Nanobody mutations against a PilZ domain-containing protein

The target is a PilZ domain-containing protein from the Terrabacteria group, and the sequence shown may be one domain of it.

Target sequence: MHHPTPAYAVPFTIDRSLAPRRYDLVNVGDEPVDGLTLTHLGNGYCPPLAVRRLEPGRGLSIAVFGADPEDTGVVVVRWRRPDRSEYLWRMSLVGDGRAA

Starting nanobody: QVQLVESGGGLVQAGGSLRLSCAASGFTVSDYSIAWFRRAPGKEREFVAAISGGGGRTFYTDSVKGRFTISRDHAKNTVSLQMNSLRPEDTAVYYCAARTPLGIHEETEFYDYWGQGTRVTVSA

A model of the two together, with the target as the first chain:
Amino acid sequence: MHHPTPAYAVPFTIDRSLAPRRYDLVNVGDEPVDGLTLTHLGNGYCPPLAVRRLEPGRGLSIAVFGADPEDTGVVVVRWRRPDRSEYLWRMSLVGDGRAA
Amino acid sequence: QVQLVESGGGLVQAGGSLRLSCAASGFTVSDYSIAWFRRAPGKEREFVAAISGGGGRTFYTDSVKGRFTISRDHAKNTVSLQMNSLRPEDTAVYYCAARTPLGIHEETEFYDYWGQGTRVTVSA
């Protein structure tokens, strides 16, 4: 679910400093997220990931096997906030223009 | 060129305290995630504590929570580890390590720069 609201920004960014071998999904917000799941869409294979809680500042390492470096795809991230509201967001692993 | 130099290790009795320092050159410590790892004799390096770049969020392994405090001094460009209530199992060579500004990880392969280590011995 993409949910553009004035009160809540998606609290993740992708740290691509080790791309394309690894990507970090980083909680850059100020609160933990719960029930986080990550499903890869695209070429190659990325094992589904699930963590019970991802604290602010923590990273979750993402590896995609067997994909072209310029096309490692997207991840669908689901999570809950502390108030138990649920969210879904689609994030590209490849950054803008330079990699694709 | 990025360099990290640890200092402050030594011999201390159980219950005592030590303060380790990691001096950085070639970068500003607030632009990187900095972690302390330790290697006890005969064991693999293990994560101890970390401080993230930017906002300075801190993380600790369970066995040191409440006893160790990681902090950053921008003016001196250092990261410190205050170790209180030391126990014999804290005996190890302590290393500081640095990586990109985002995301704390507990595995050594995520850190690009390493110091040479400082020895801490805690006697019973």

The site spans strands and loops. The target's strands carry Asp15, Asp24, Val26 and the stretch from Gly57 to Ser61, while its loops contribute Ser17, Leu18, Arg21, Arg22, Val28, Glu55 and Pro56. Numbering runs sequentially along each chain and follows no antibody scheme.

All structures here are modeled, so every effect on binding is a prediction. Each variant is compared with the baseline, the best design so far. At first this is the starting nanobody, which cannot be placed on the target with confidence.

What does Gly103Tyr, in the binder's CDR3 loop, do? It underperforms the baseline in silico and is dropped. A large ring replaces the most flexible residue, but neither design has a reliable pose to explain the result.

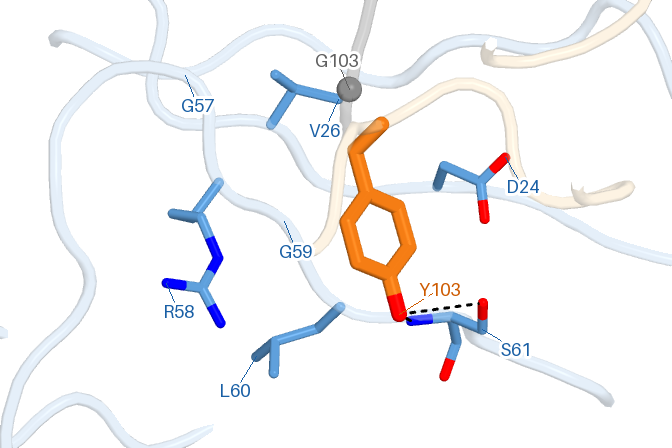
Gly103Tyr is shown with target Asp24, Val26 and Gly57 to Ser61, with the old side chain gray, the new one orange and target residues blue. These views use one predicted model apiece and draw its polar contacts as dashes; the text goes by what most predictions agree on, which may be fewer bonds.

How does Phe110Ile, further along CDR3, compare? This variant also underperforms, so Phe110 stays. The side chain remains hydrophobic while losing its ring, and no dependable contacts show why that matters.

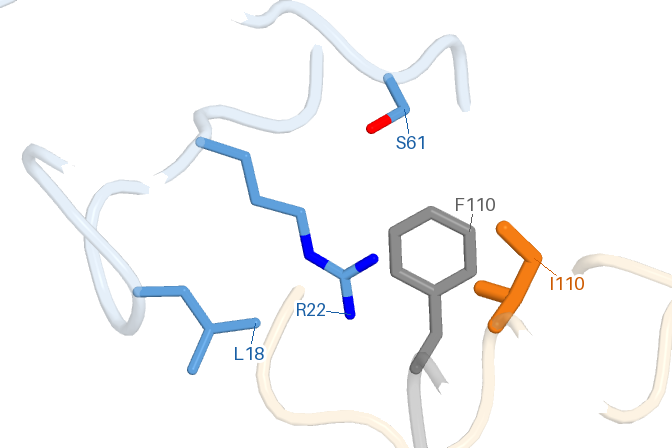
Phe110Ile is shown with target Leu18, Arg22 and Ser61.

What follows from Arg57Ile in CDR2? The baseline outperforms it. Exchanging a long, positive side chain for a branched hydrocarbon leaves the binder's placement uncertain.

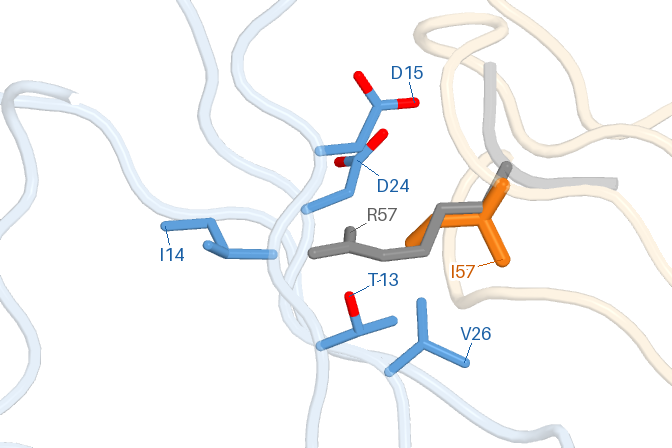
Arg57Ile appears with target Thr13, Asp15, Asp24 and Val26, the old binder overlaid on the new pose.

Does Glu106Tyr in CDR3 change the prediction? It comes out about level and is not adopted. With either the acid or the aromatic ring, there is no trustworthy pose.

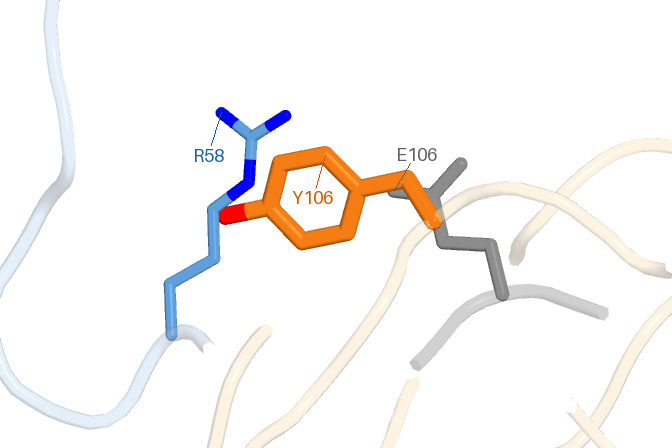
Glu106Tyr is shown with target Arg58.

What about the neighboring mutation His105Tyr? Computed performance is roughly unchanged, and His105 stays. One polar ring replaces another without settling where the binder sits.

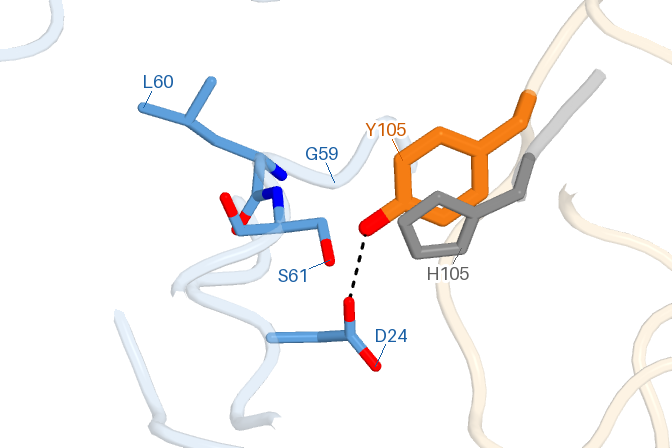
His105Tyr is shown with target Asp24, Gly59, Leu60 and Ser61.

How does Arg57Phe in CDR2 fare? It far outperforms the starting design in silico and becomes the baseline. The binder now has a credible pose, with Phe57 resting against target Val28, Gly29, Pro56 and Gly57. Valine, proline and glycine offer an uncharged surface that plausibly suits a flat ring better than arginine. Since isoleucine did not help, hydrophobicity alone seems insufficient.

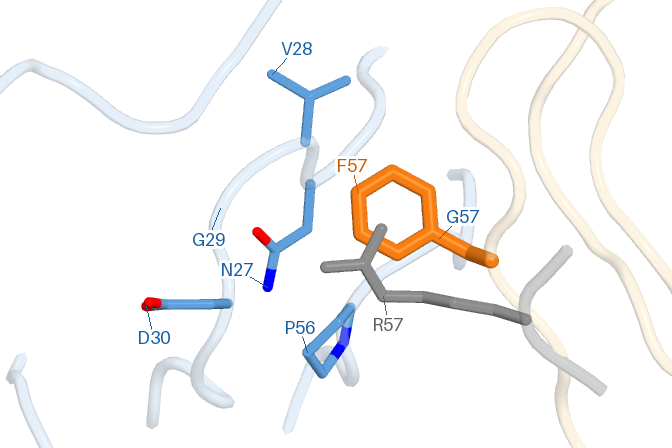
Arg57Phe is shown with target Val28, Gly29, Pro56 and Gly57.

With Phe57 present, what does Gly103Tyr do? It underperforms by a wide margin. Binder Gly103 lies in glancing contact with target Asp24, Val26, Gly57, Arg58 and Gly59, whereas the tyrosine variant loses its reliable pose. The loop probably passes too close to the target to accommodate a ring.

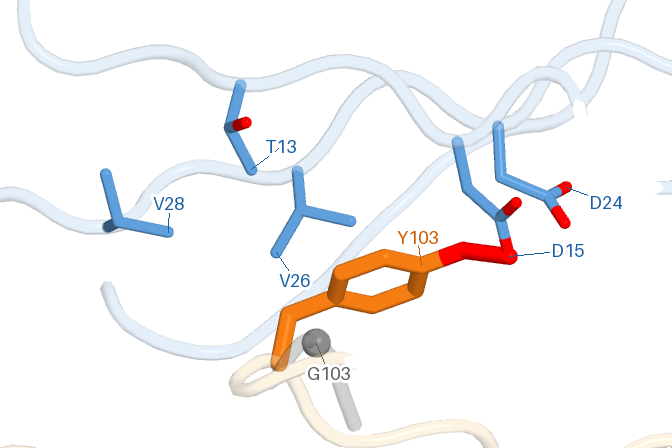
Gly103Tyr appears with target Asp15, Asp24, Val26 and Val28, the old binder overlaid on the new pose.

And Glu106Tyr on this same baseline? It falls far behind. Binder Glu106 lies against target Arg58 and forms a salt bridge with it. Tyrosine cannot supply the negative charge, and the placement becomes uncertain. The mutation may have looked neutral earlier because there was no settled interface to disrupt.

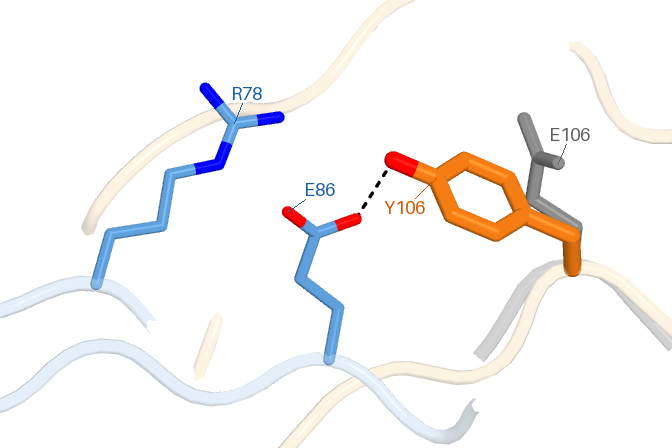
Glu106Tyr appears with target Arg78 and Glu86, the old binder overlaid on the new pose.

What is the effect of Pro101Gly in CDR3? The variant outperforms the baseline, and Gly101 is carried forward with Phe57. Proline sat against target Leu18 and Asp24, while glycine only grazes Asp15 and Ser17. A backbone hydrogen bond from binder Ile104 to target Arg58 also disappears. These contacts do not explain the gain, though removing proline's rigid ring may let the loop relax.

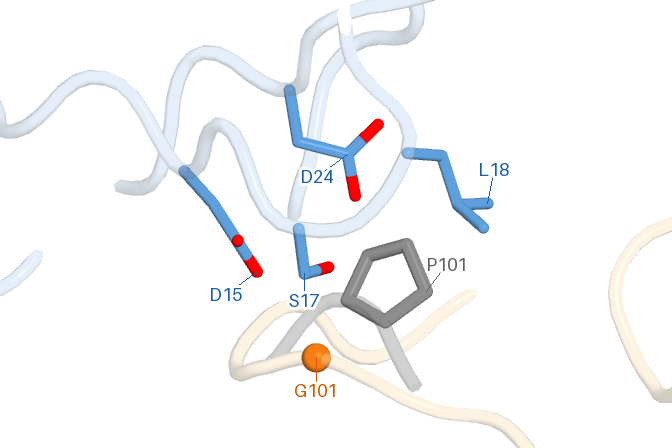
Pro101Gly is shown with target Asp15, Ser17, Leu18 and Asp24.

Where does Phe57Val in CDR2 rank? It underperforms heavily. The ring covered target Val28, Pro56 and Gly57, and with valine the binder can no longer be confidently placed. A short, branched side chain probably cannot span that patch.

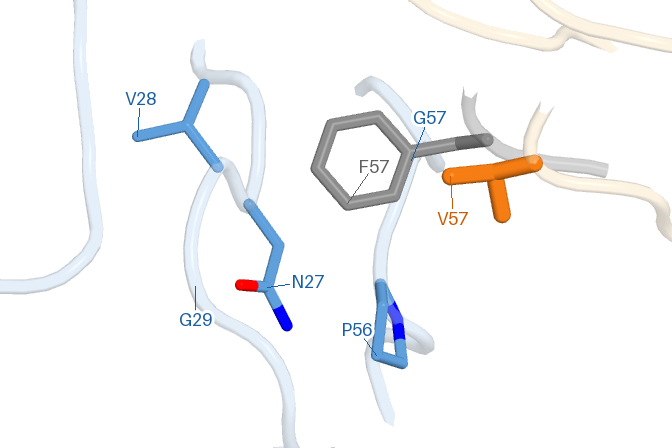
Phe57Val is shown with target Val28, Gly29, Pro56 and Gly57.

What happens with Gly101Lys in CDR3? The baseline outperforms it by far. Glycine's light contact with target Asp15 and Ser17 gives way to an unreliable pose, even though lysine could in principle pair with the aspartate. Taken with the proline result, this suggests a need for smallness or flexibility.

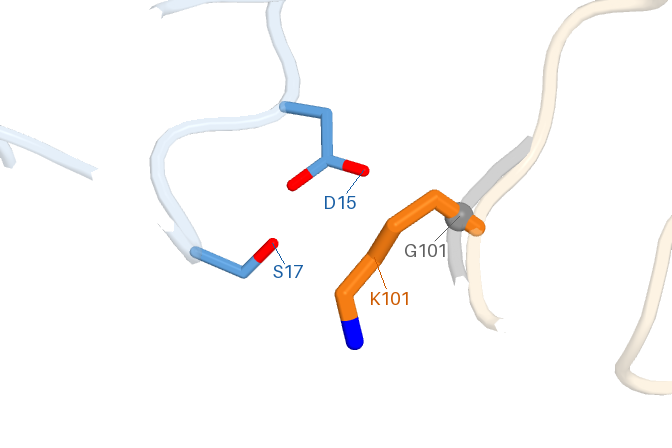
Gly101Lys is shown with target Asp15 and Ser17.

How does Phe57Thr in CDR2 compare? It underperforms, so Phe57 remains. Threonine still meets target Pro56 and Gly57 but loses Val28, consistent with the ring's greater reach being useful. The contacts leave unclear why threonine costs less than the similarly shaped valine.

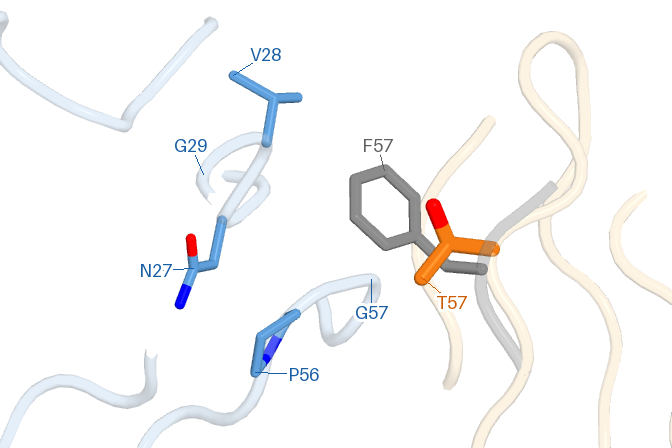
Phe57Thr is shown with target Val28, Gly29, Pro56 and Gly57.

What does Ile104Arg do in CDR3? Predicted performance drops sharply. Binder Ile104 makes backbone-to-backbone hydrogen bonds with target Gly57 and Gly59 and nestles against Gly57 and Arg58. The arginine variant has no dependable pose. A long, positive side chain beside target Arg58 may be repelled, unsettling the backbone pairing.

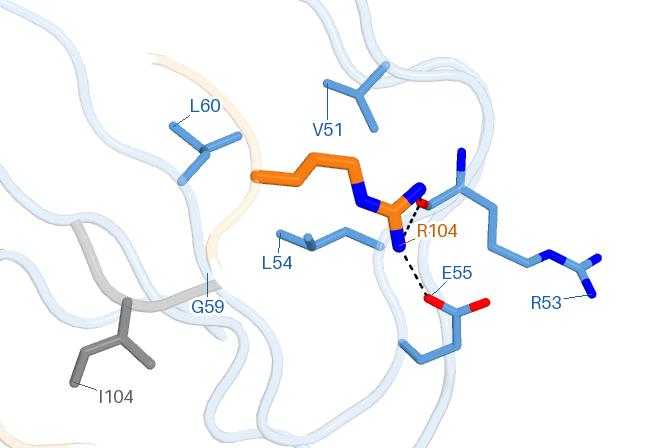
Ile104Arg appears with target Arg53, Glu55, Gly59 and Leu60, the old binder overlaid on the new pose.

How does Thr100Arg, also in CDR3, fare? It outperforms in silico and joins Phe57 and Gly101 in the baseline. Threonine only brushed target Ser17, whereas arginine presses against it. Elsewhere, binder Arg99 gains contact with target Leu18, binder Leu102 meets target Asp15, and binder Asp112 forms a salt bridge with target Arg21. The benefit may therefore come from better seating of the whole loop.

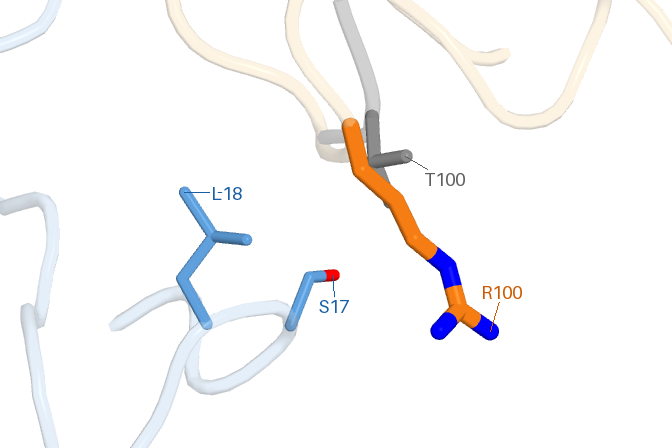
Thr100Arg is shown with target Ser17 and Leu18.

What comes of Gly103Pro in CDR3? It underperforms severely. Proline sits more firmly on target Asp24 and Val26, but glycine's light contacts with Asp15, Gly57 and Gly59 vanish. Binder Phe59, Arg99 and Ile104 lose their packing against target Glu55, Leu18 and Gly57, respectively, and Arg99 ends up near the like-charged target Arg22. As with tyrosine, the loop seems to need glycine's size or backbone freedom.

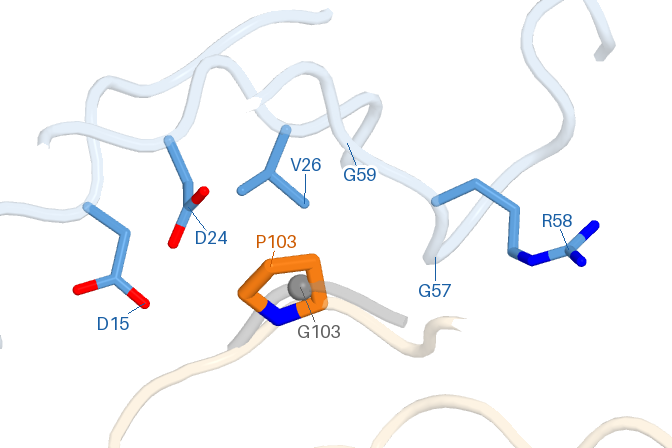
Gly103Pro is shown with target Asp15, Asp24, Val26 and Gly57 to Gly59.

Where does Arg99Leu in CDR3 stand? It underperforms the baseline. Arginine lay along target Leu18 and formed a salt bridge with Asp24, while leucine scarcely reaches Leu18. The bridge from binder Asp112 to target Arg21 also goes. New contact between binder Phe110 and target Arg22 apparently cannot make up for the lost charge pairs.

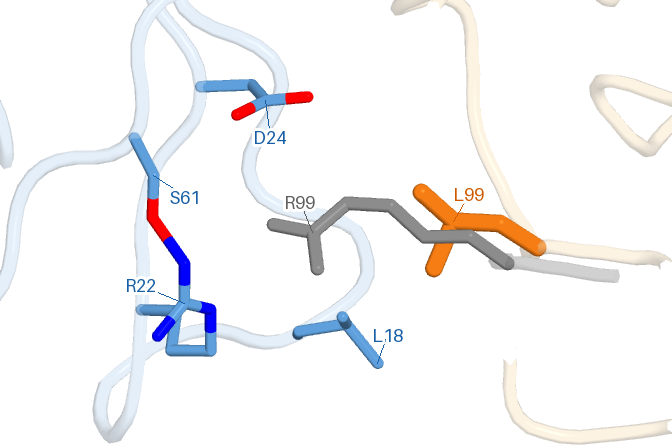
Arg99Leu is shown with target Leu18, Arg22, Asp24 and Ser61.

What about Arg100Tyr, next door? The baseline outperforms this variant. Tyrosine keeps the contact with target Ser17, but binder Arg99 loses its packing against target Leu18, and binder Asp112 its bridge to target Arg21. Both interactions arrived with Arg100, supporting the idea that it helps through the surrounding loop.

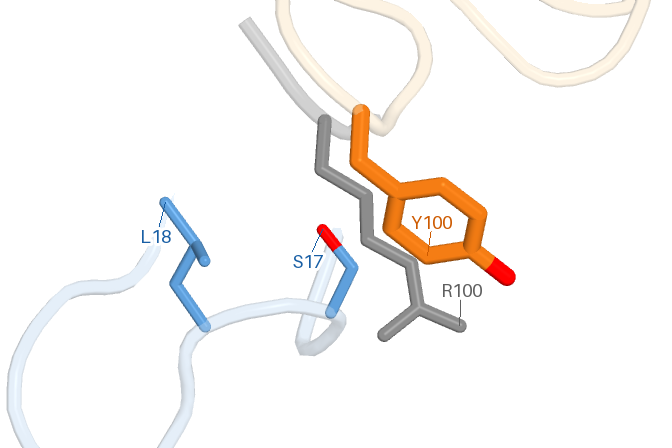
Arg100Tyr is shown with target Ser17 and Leu18.

What is the effect of Phe59Met in CDR2? It roughly matches the baseline and is not adopted. Phenylalanine touches target Glu55 and Arg58, and methionine keeps only Arg58. That target arginine loses its packing with binder Ile104 and switches its salt bridge from binder Glu106 to Glu107, so losses and gains may cancel.

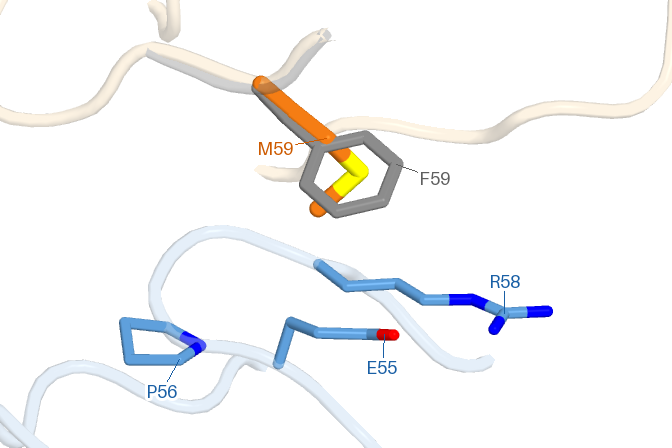
Phe59Met is shown with target Glu55, Pro56 and Arg58.

The best design overall is Arg57Phe/Thr100Arg/Pro101Gly, which far outperforms the starting nanobody in silico and has a confidently predicted interface.

Final sequence: QVQLVESGGGLVQAGGSLRLSCAASGFTVSDYSIAWFRRAPGKEREFVAAISGGGGFTFYTDSVKGRFTISRDHAKNTVSLQMNSLRPEDTAVYYCAARRGLGIHEETEFYDYWGQGTRVTVSA

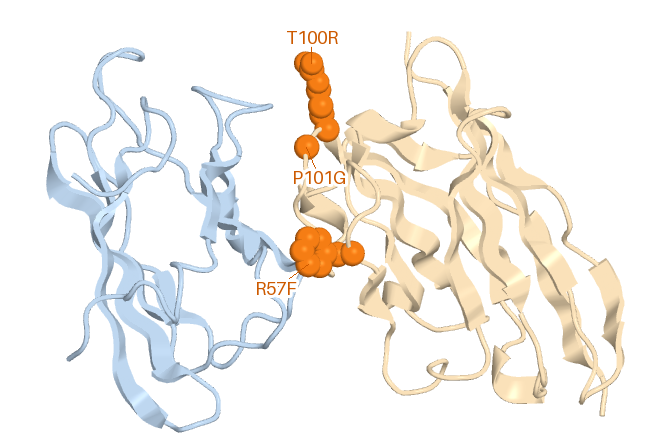
The final complex is shown with the target pale blue, the binder pale orange and the Arg57Phe/Thr100Arg/Pro101Gly positions as orange spheres.

Against this target, the predictions favor an aromatic ring at binder position 57 to cover target Val28, Pro56 and Gly57. Binder position 59 is more tolerant, accepting phenylalanine or methionine. In CDR3, they favor glycine at 101 and 103, and isoleucine at 104, where the backbone pairs with the target's strand. Binder Leu102 adds contact with target Asp15 and Val26, His105 hydrogen-bonds to target Asp24, and Phe110 rests on target Ser61, although none of these was varied in a reliable pose.

The modeled interface also favors matched charges: binder Arg99, Glu106 and Asp112 pair with target Asp24, Arg58 and Arg21, respectively, and arginine at binder position 100 appears to support the loop. The changes to avoid in the binder are short, branched residues at 57, bulky or rigid ones at 101 and 103, arginine at 104, and uncharged replacements at 99, 100 and 106.